Engineer: The target is the cyclic di-GMP receptor atypical PilZ domain-containing protein from Pseudomonadota.

Target sequence: MVSTLSWQLNMQIKQLQVAYAPEHDRILMRINSAENQEVRVWLTRRMVRMLIPSLDEMMQKLLASDRPLNDEGRKALLEMSREVSLYSADFKSPFQDKNTTTPLGADPLLITQIELRPSGEAHNTDLVLKLVAGTGKGFEMRMAEQLQHGFADLLIKTCGQADWGLHFKSTSSIIERPETRHLN

Starting binder sequence: DEDDLAIKKRAEKIKKYFKKIYKHSDPKNKKIALELIEEFIEKFVKIDPKLKEFFKDFKEFLEE

In silico complex, binder last:
């Protein structure tokens, strides 16, 4: 895996964790780097409701950009790619939270704006996710295809725990994976 | 080996995805759809070599 430079210059995204926080009725998203930096954000129901379908649609377009598939074929391509990616993903390594610094603050940022865009490079399936709080603080992270699949899977499962009445097409697992709240 | 049933069920599910991709590909570019399916077969067999036997002659069951 190649680490993607985030909008914070020295942060290479290494691990991502999501968890539903019932007391806040929000998803806590934690992202760390090999340099012991950590970003913490709150994702609300409204943000996740927009993010998951947008992520899936963008991934379908990028995966099929040079392939002659209609809408149903593109969905099948995404589902197949997800099954392969999630089998290979490292869900076993624990999230590293010892002695981290928090360049955007220790308190999670409440995200109010999300932007998702392609990398802009030819024949590249990377996506850039931009998350911005109402304070103007935010960050970007570049996601290779495997991270995109892992992120979508974790969000969908965590939304199920939140009982928000959201309905997403979940990954149909053909290969068992260990349960986890984070992706490496 | 009790895993033989599980492998067969997994292979049938994967075949369903392959048929869906092939059925919905642009007729002018069926060769490209076949190349994509071959790429996924290689990826799945790398993960689980027991799947190899189930994808032998895959072009035949795509033409149904």
């Amino acid at each position: 895996m190649v680490s993607t430079l985030s909008w914070q210059l020295n942060m290479q995204i290494k691990q991502l964790q999501v968890a539903y926080a019932p007391e806040h009725d929000r998803i806590l998203m934690r992202i760390n780097s090999a340099e012991n930096q950590e970003v913490r954000v709150w994702l609300t129901r409204r943000m996740v409701r927009m993010l998951i379908p947008s992520l899936d649609e963008m991934m379908q377009k990028l995966l099929a950009s040079d392939r002659p598939l209609n809408d149903e074929g593109r969905k099948a391509l995404l589902e197949m790619s997800r099954e392969v990616s999630l089998y290979s993903a490292d869900f076993k390594s624990p999230f590293q939270d010892k002695n981290t610094t928090t360049p955007l603050g220790a308190d999670p940022l409440l995200i109010t704006q999300i932007e998702l865009r392609p990398s802009g490079e030819a024949h590249n399936t990377d996506l850039v996710l931009k998350l911005v709080a109402g304070t103007g603080k935010g960050f970007e992270m570049r996601m290779a295809e495997q991270l995109q699949h892992g992120f979508a899977d974790l969000l969908i499962k965590t939304c199920g725990q939140a009982d928000w009445g959201l309905h997403f097409k979940s990954t149909s697992s053909i290969i068992e994976r260990p349960e986890t709240r984070h992706l490496n | 080996d009790e895993d033989d049933l599980a492998i067969k069920k997994r292979a049938e599910k994967i075949k369903k995805y392959f048929k869906k991709i092939y059925k919905h590909s642009d007729p002018k570019n069926k060769k490209i759809a076949l190349e994509l399916i071959e790429e996924f077969i290689e990826k799945f067999v790398k993960i689980d070599p027991k799947l190899k036997e189930f994808f032998k002659d895959f072009k035949e069951f795509l033409e149904e």

Analyst: All structures and binding effects here are computed predictions, not laboratory measurements.

Engineer: F40, in the binder's second helix, rests against target L77, M80, S81 and V84. True or false: F40->Y weakens predicted binding.

Analyst: False, it is predicted to strengthen it, and this mutant becomes the parent. Tyrosine keeps those contacts, while binder H24 gains one with target G73. The ring still covers a largely hydrophobic patch, but no new hydrogen bond explains the gain.

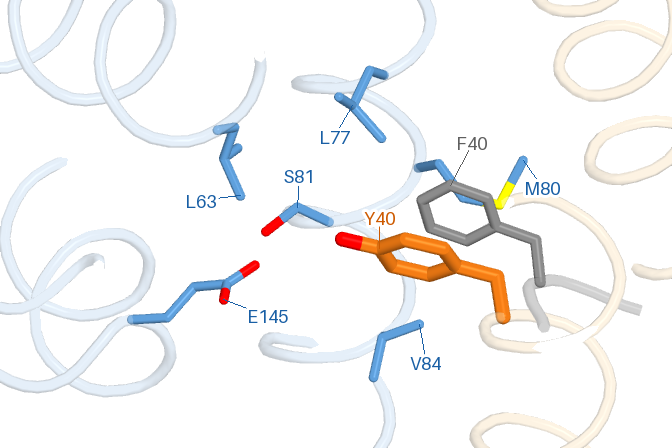
F40->Y near target L77, M80, S81 and V84, with the old side chain gray, the new one orange and target residues blue. Dashes in these pictures mark polar contacts in a single prediction; the description keeps to bonds found in a majority of the models.

Engineer: Binder H24, ending the first helix, touches target N70, E72 and G73 and hydrogen-bonds to N70, including backbone to backbone. Binder D48, in a loop, hydrogen-bonds to target Y87. What is your verdict on H24->N with D48->N: help, hindrance or neither?

Analyst: A predicted help, so both carry forward. The asparagines preserve those interactions, and binder E2 now touches and hydrogen-bonds to target Y87. Small neutral amides may suit these polar contacts, but neither replacement can take the credit alone.

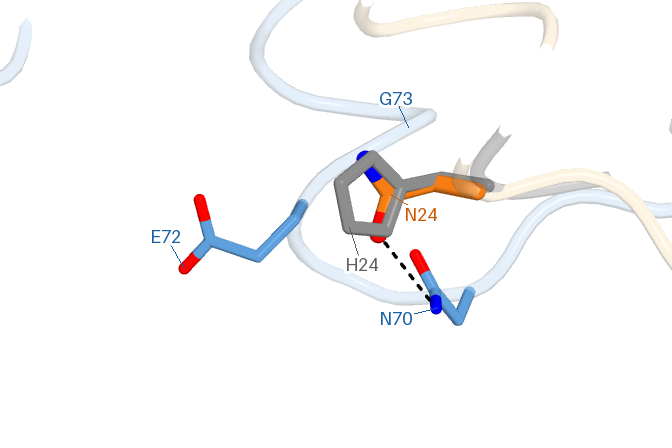
H24->N beside target N70, E72 and G73.

Engineer: Binder R10, in the first helix, forms a salt bridge with target E83 and touches Y87. Binder K43, in the second, touches target V84. Would you expect R10->S with K43->R to help engagement?

Analyst: No, they should hinder it, so the parent stays. R43 keeps target V84 and adds a salt bridge to E145, but S10 makes no lasting contact and binder E2 loses target Y87. Leaving that ring less covered may outweigh the new bridge, though the replacements' effects cannot be separated.

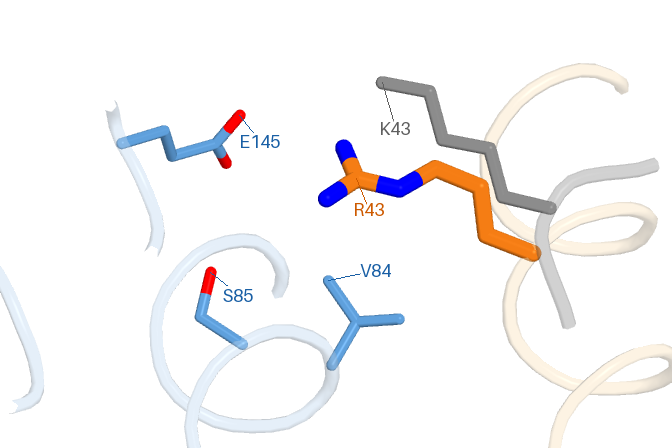
K43->R with target V84, S85 and E145.

Engineer: In the parent, second-helix E39 only grazes target R67. True or false: E39->W weakens predicted binding.

Analyst: False; predicted binding barely shifts, and E39 stays. Tryptophan finds no stable partner, and binder I32 loses target P68. This position seems too peripheral for a large ring to pay off.

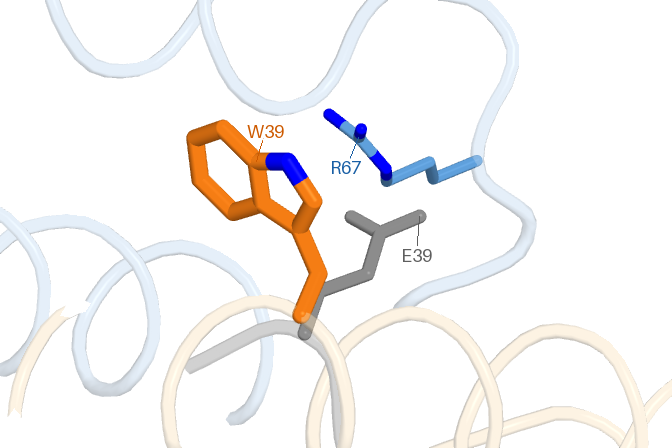
E39->W near target R67.

Engineer: Binder N24 has those hydrogen bonds to target N70 and lies against E72 and G73. Does N24->R help, hinder or do neither?

Analyst: It hinders predicted binding and is dropped. Arginine forms a salt bridge with target E72 and retains a hydrogen bond to N70, but loses G73 and the backbone-to-backbone pairing. Binder D26 also loses its backbone bond to target P68. The long side chain probably disturbs the close fit against this target loop.

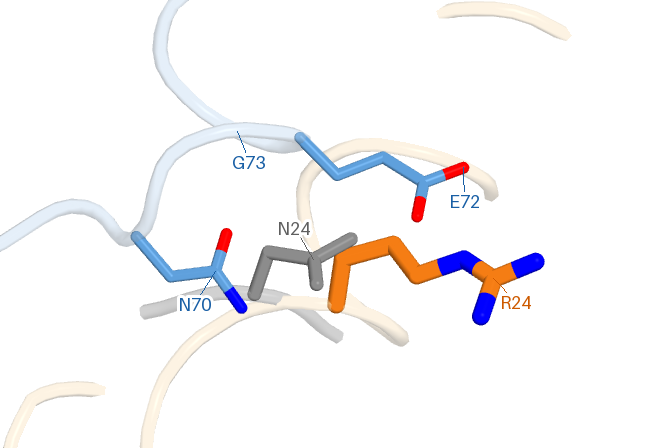
N24->R beside target N70, E72 and G73.

Engineer: Y17, in the binder's first helix, leans on target E79 and M80. Would you expect Y17->L to help?

Analyst: Yes, it should help, and this is the new parent. Leucine keeps both contacts and binder I14 now reaches target M80, although binder R10 loses its bridge to target E83. A smaller hydrophobic side chain may let the helix settle around the methionine.

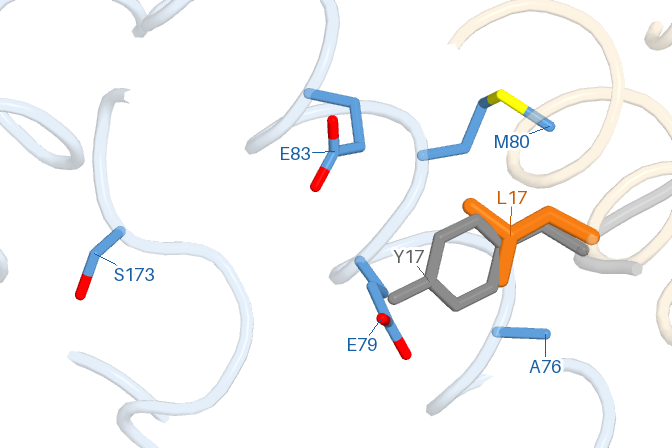
Y17->L with target A76, E79, M80 and E83.

Engineer: Binder L36, in the second helix, contacts target R67 and L77. True or false: L36->I weakens predicted binding.

Analyst: False; the prediction hardly moves, and leucine stays. Isoleucine keeps target R67 but loses L77. Apparently a similar hydrophobic residue can serve here without that contact.

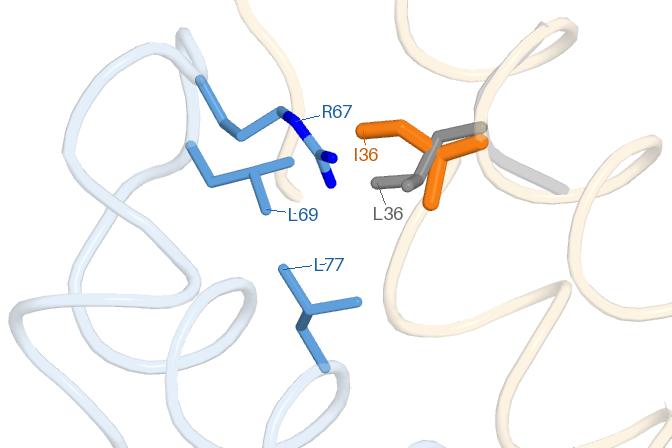
L36->I near target R67, L69 and L77.

Engineer: Further along that helix, binder F44 sits against target M80, E83, V84 and Y87. What is your verdict on F44->K?

Analyst: A large hindrance in the prediction, so it is discarded. Lysine holds no steady contact and the binder shifts. Binder I7 reaches target Y87 and binder R10 regains target E83, but binder E2 loses target Y87 and binder N24 loses its backbone pairing with target N70. The phenyl ring likely anchors a hydrophobic center where a charged side chain is costly to bury.

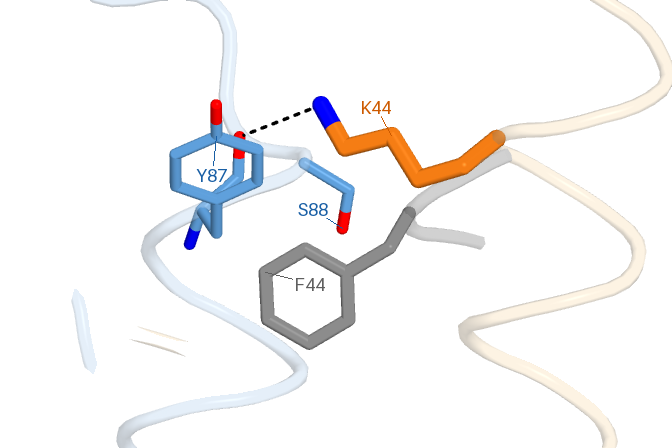
F44->K near target Y87 and S88, with the old binder laid onto the new pose.

Engineer: Binder I47, at the end of the second helix, touches target Y87 and S88. Would you expect I47->L to help?

Analyst: No, predicted engagement seems unaffected, and I47 remains. Leucine keeps target Y87 and loses S88, while binder R10 recovers its bridge to target E83. Either hydrophobic shape seems adequate beside the tyrosine ring.

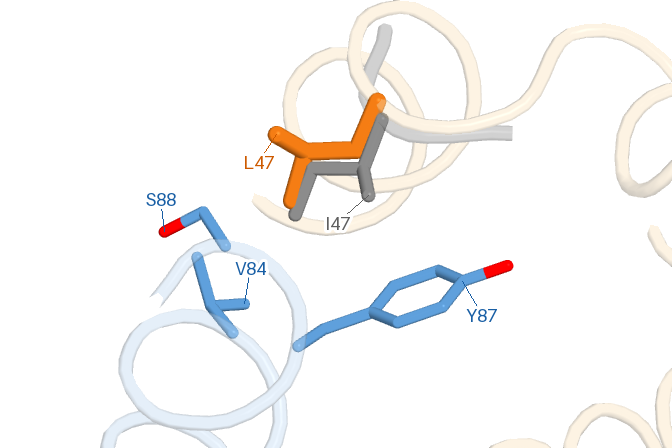
I47->L with target V84, Y87 and S88.

Engineer: D26, in the loop between the binder's first two helices, touches target P68 and bonds to it backbone to backbone. True or false: D26->V weakens predicted binding.

Analyst: False; it stays about level, so the parent is unchanged. Valine preserves both interactions, probably because a main-chain bond has no need of aspartate's charge.

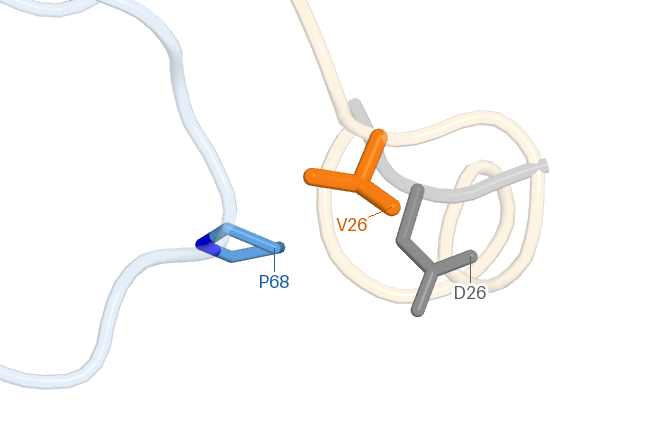
D26->V beside target P68.

Engineer: Binder L36 touches target R67 and L77, and binder Y40 covers target L77, M80, S81 and V84. Are L36->Q and Y40->H together a help, a hindrance or neither?

Analyst: A predicted hindrance, and neither is kept. Q36 retains its contacts, but H40 holds only target M80, and binder I32 trades target P68 for R67. The smaller ring's lost coverage is a plausible cause, though glutamine's polarity beside target L77 could also contribute.

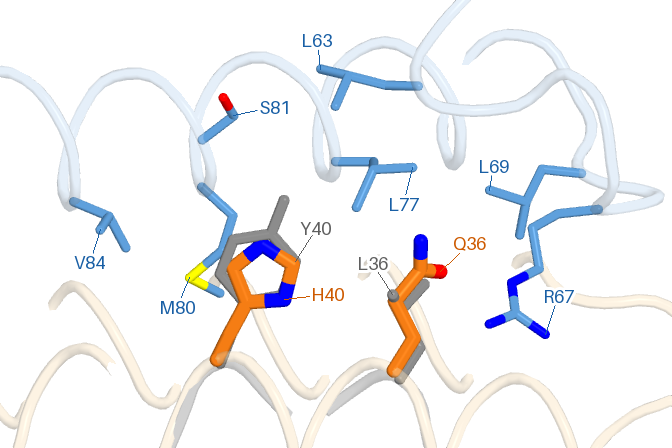
L36->Q and Y40->H with target R67, L77, M80, S81 and V84.

Engineer: S25, in the binder's loop, only brushes target P68 and L69. Would you expect S25->M to help?

Analyst: Yes, it should, and this mutant becomes the parent. Methionine nestles against both residues, while binder I32 moves from target P68 to R67. The longer, flexible side chain likely covers nonpolar surface that serine could hardly reach.

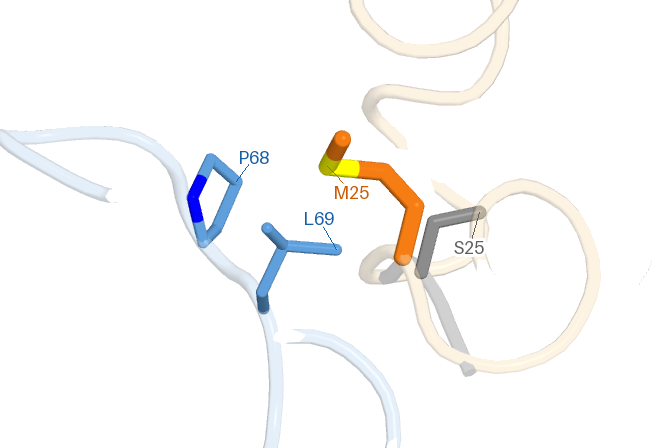
S25->M beside target P68 and L69.

Engineer: Next door, binder N24 still bonds to target N70 and touches E72 and G73. True or false: N24->Q weakens predicted binding.

Analyst: True, it is predicted to weaken, so N24 stays. Glutamine touches the same residues and hydrogen-bonds to target N70, but the backbone pairing disappears. Binder D26 also loses target P68, and binder I14 loses target M80. As with arginine, the longer reach seems to push the backbones out of alignment.

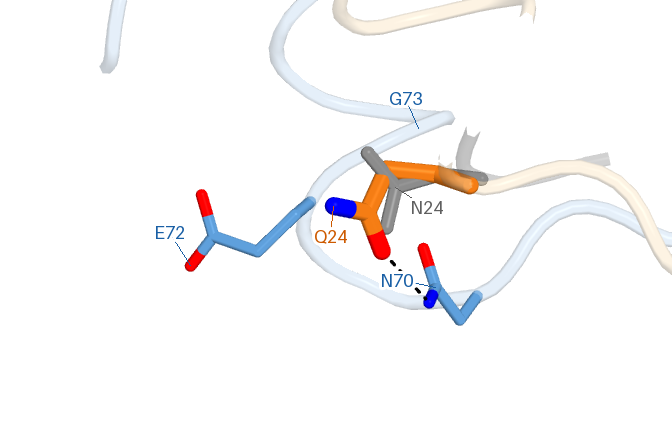
N24->Q with target N70, E72 and G73.

Engineer: In this parent, binder I47 still contacts target Y87 and S88. What is your verdict on I47->L now?

Analyst: Neither help nor hindrance in the prediction, and isoleucine stays. Leucine keeps target Y87 and exchanges S88 for V84, again suggesting some freedom of hydrophobic shape here.

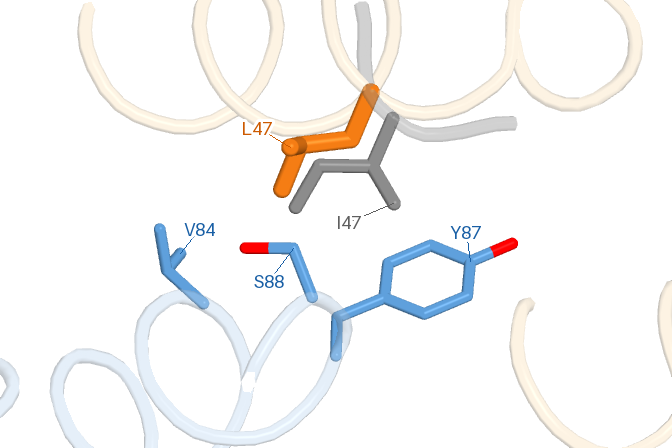
I47->L near target V84, Y87 and S88.

Engineer: K20, in the binder's first helix, touches target A76. Would you expect K20->I to help?

Analyst: No, modelled engagement is essentially unchanged, so lysine stays. Isoleucine keeps target A76 and adds E72, but a nonpolar group probably gains little beside a charged glutamate.

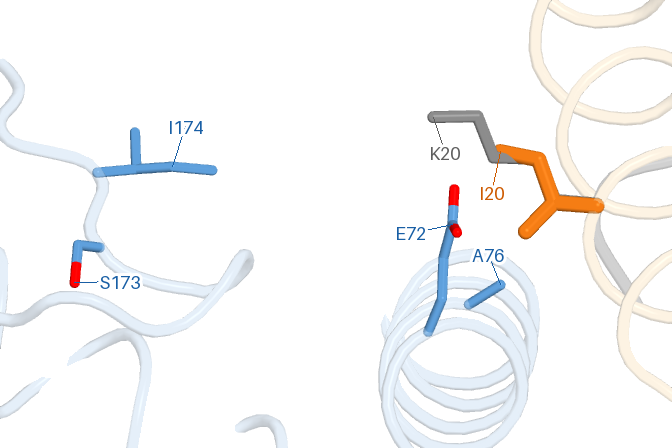
K20->I near target E72 and A76.

Engineer: Which design comes out best overall?

Analyst: The one combining F40->Y, H24->N, D48->N, Y17->L and S25->M. It is predicted to bind far better than the start, with a confidently modelled interface.

Final binder sequence: DEDDLAIKKRAEKIKKLFKKIYKNMDPKNKKIALELIEEYIEKFVKINPKLKEFFKDFKEFLEE

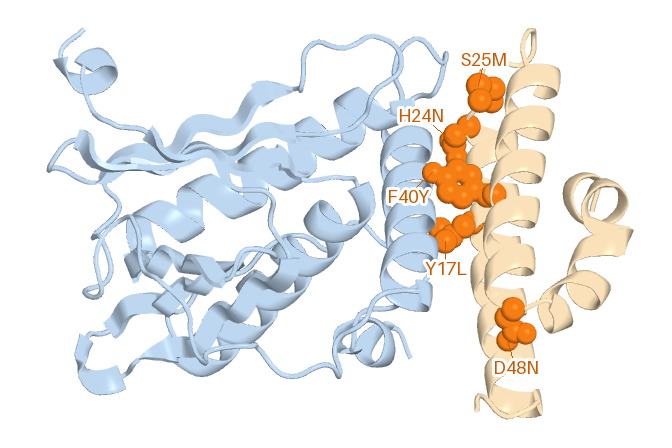
The final complex, with the target pale blue, the binder pale orange and side chains that differ from the start as orange spheres.

Engineer: So what does this target want from a binder?

Analyst: The predictions favor hydrophobic coverage of the target helix bearing L77, M80, V84 and Y87. On the binder, that means large rings at Y40 and F44 and a compact leucine at 17, supported by I14, F18 and I21. Positions 36 and 47 accept leucine or isoleucine. Binder E2 and N48 add hydrogen bonds to target Y87.

At the target's loop, they favor a short asparagine at binder 24, methionine at 25, and intact backbone bonds to target N70 and P68.

They argue against lysine at binder 44, arginine or glutamine at 24, and the pairs Q36 with H40 and S10 with R43. Hydrophobic replacements at 20, 26 and 39 bring no predicted gain, and an added salt bridge does not appear to make up for lost packing or backbone pairing.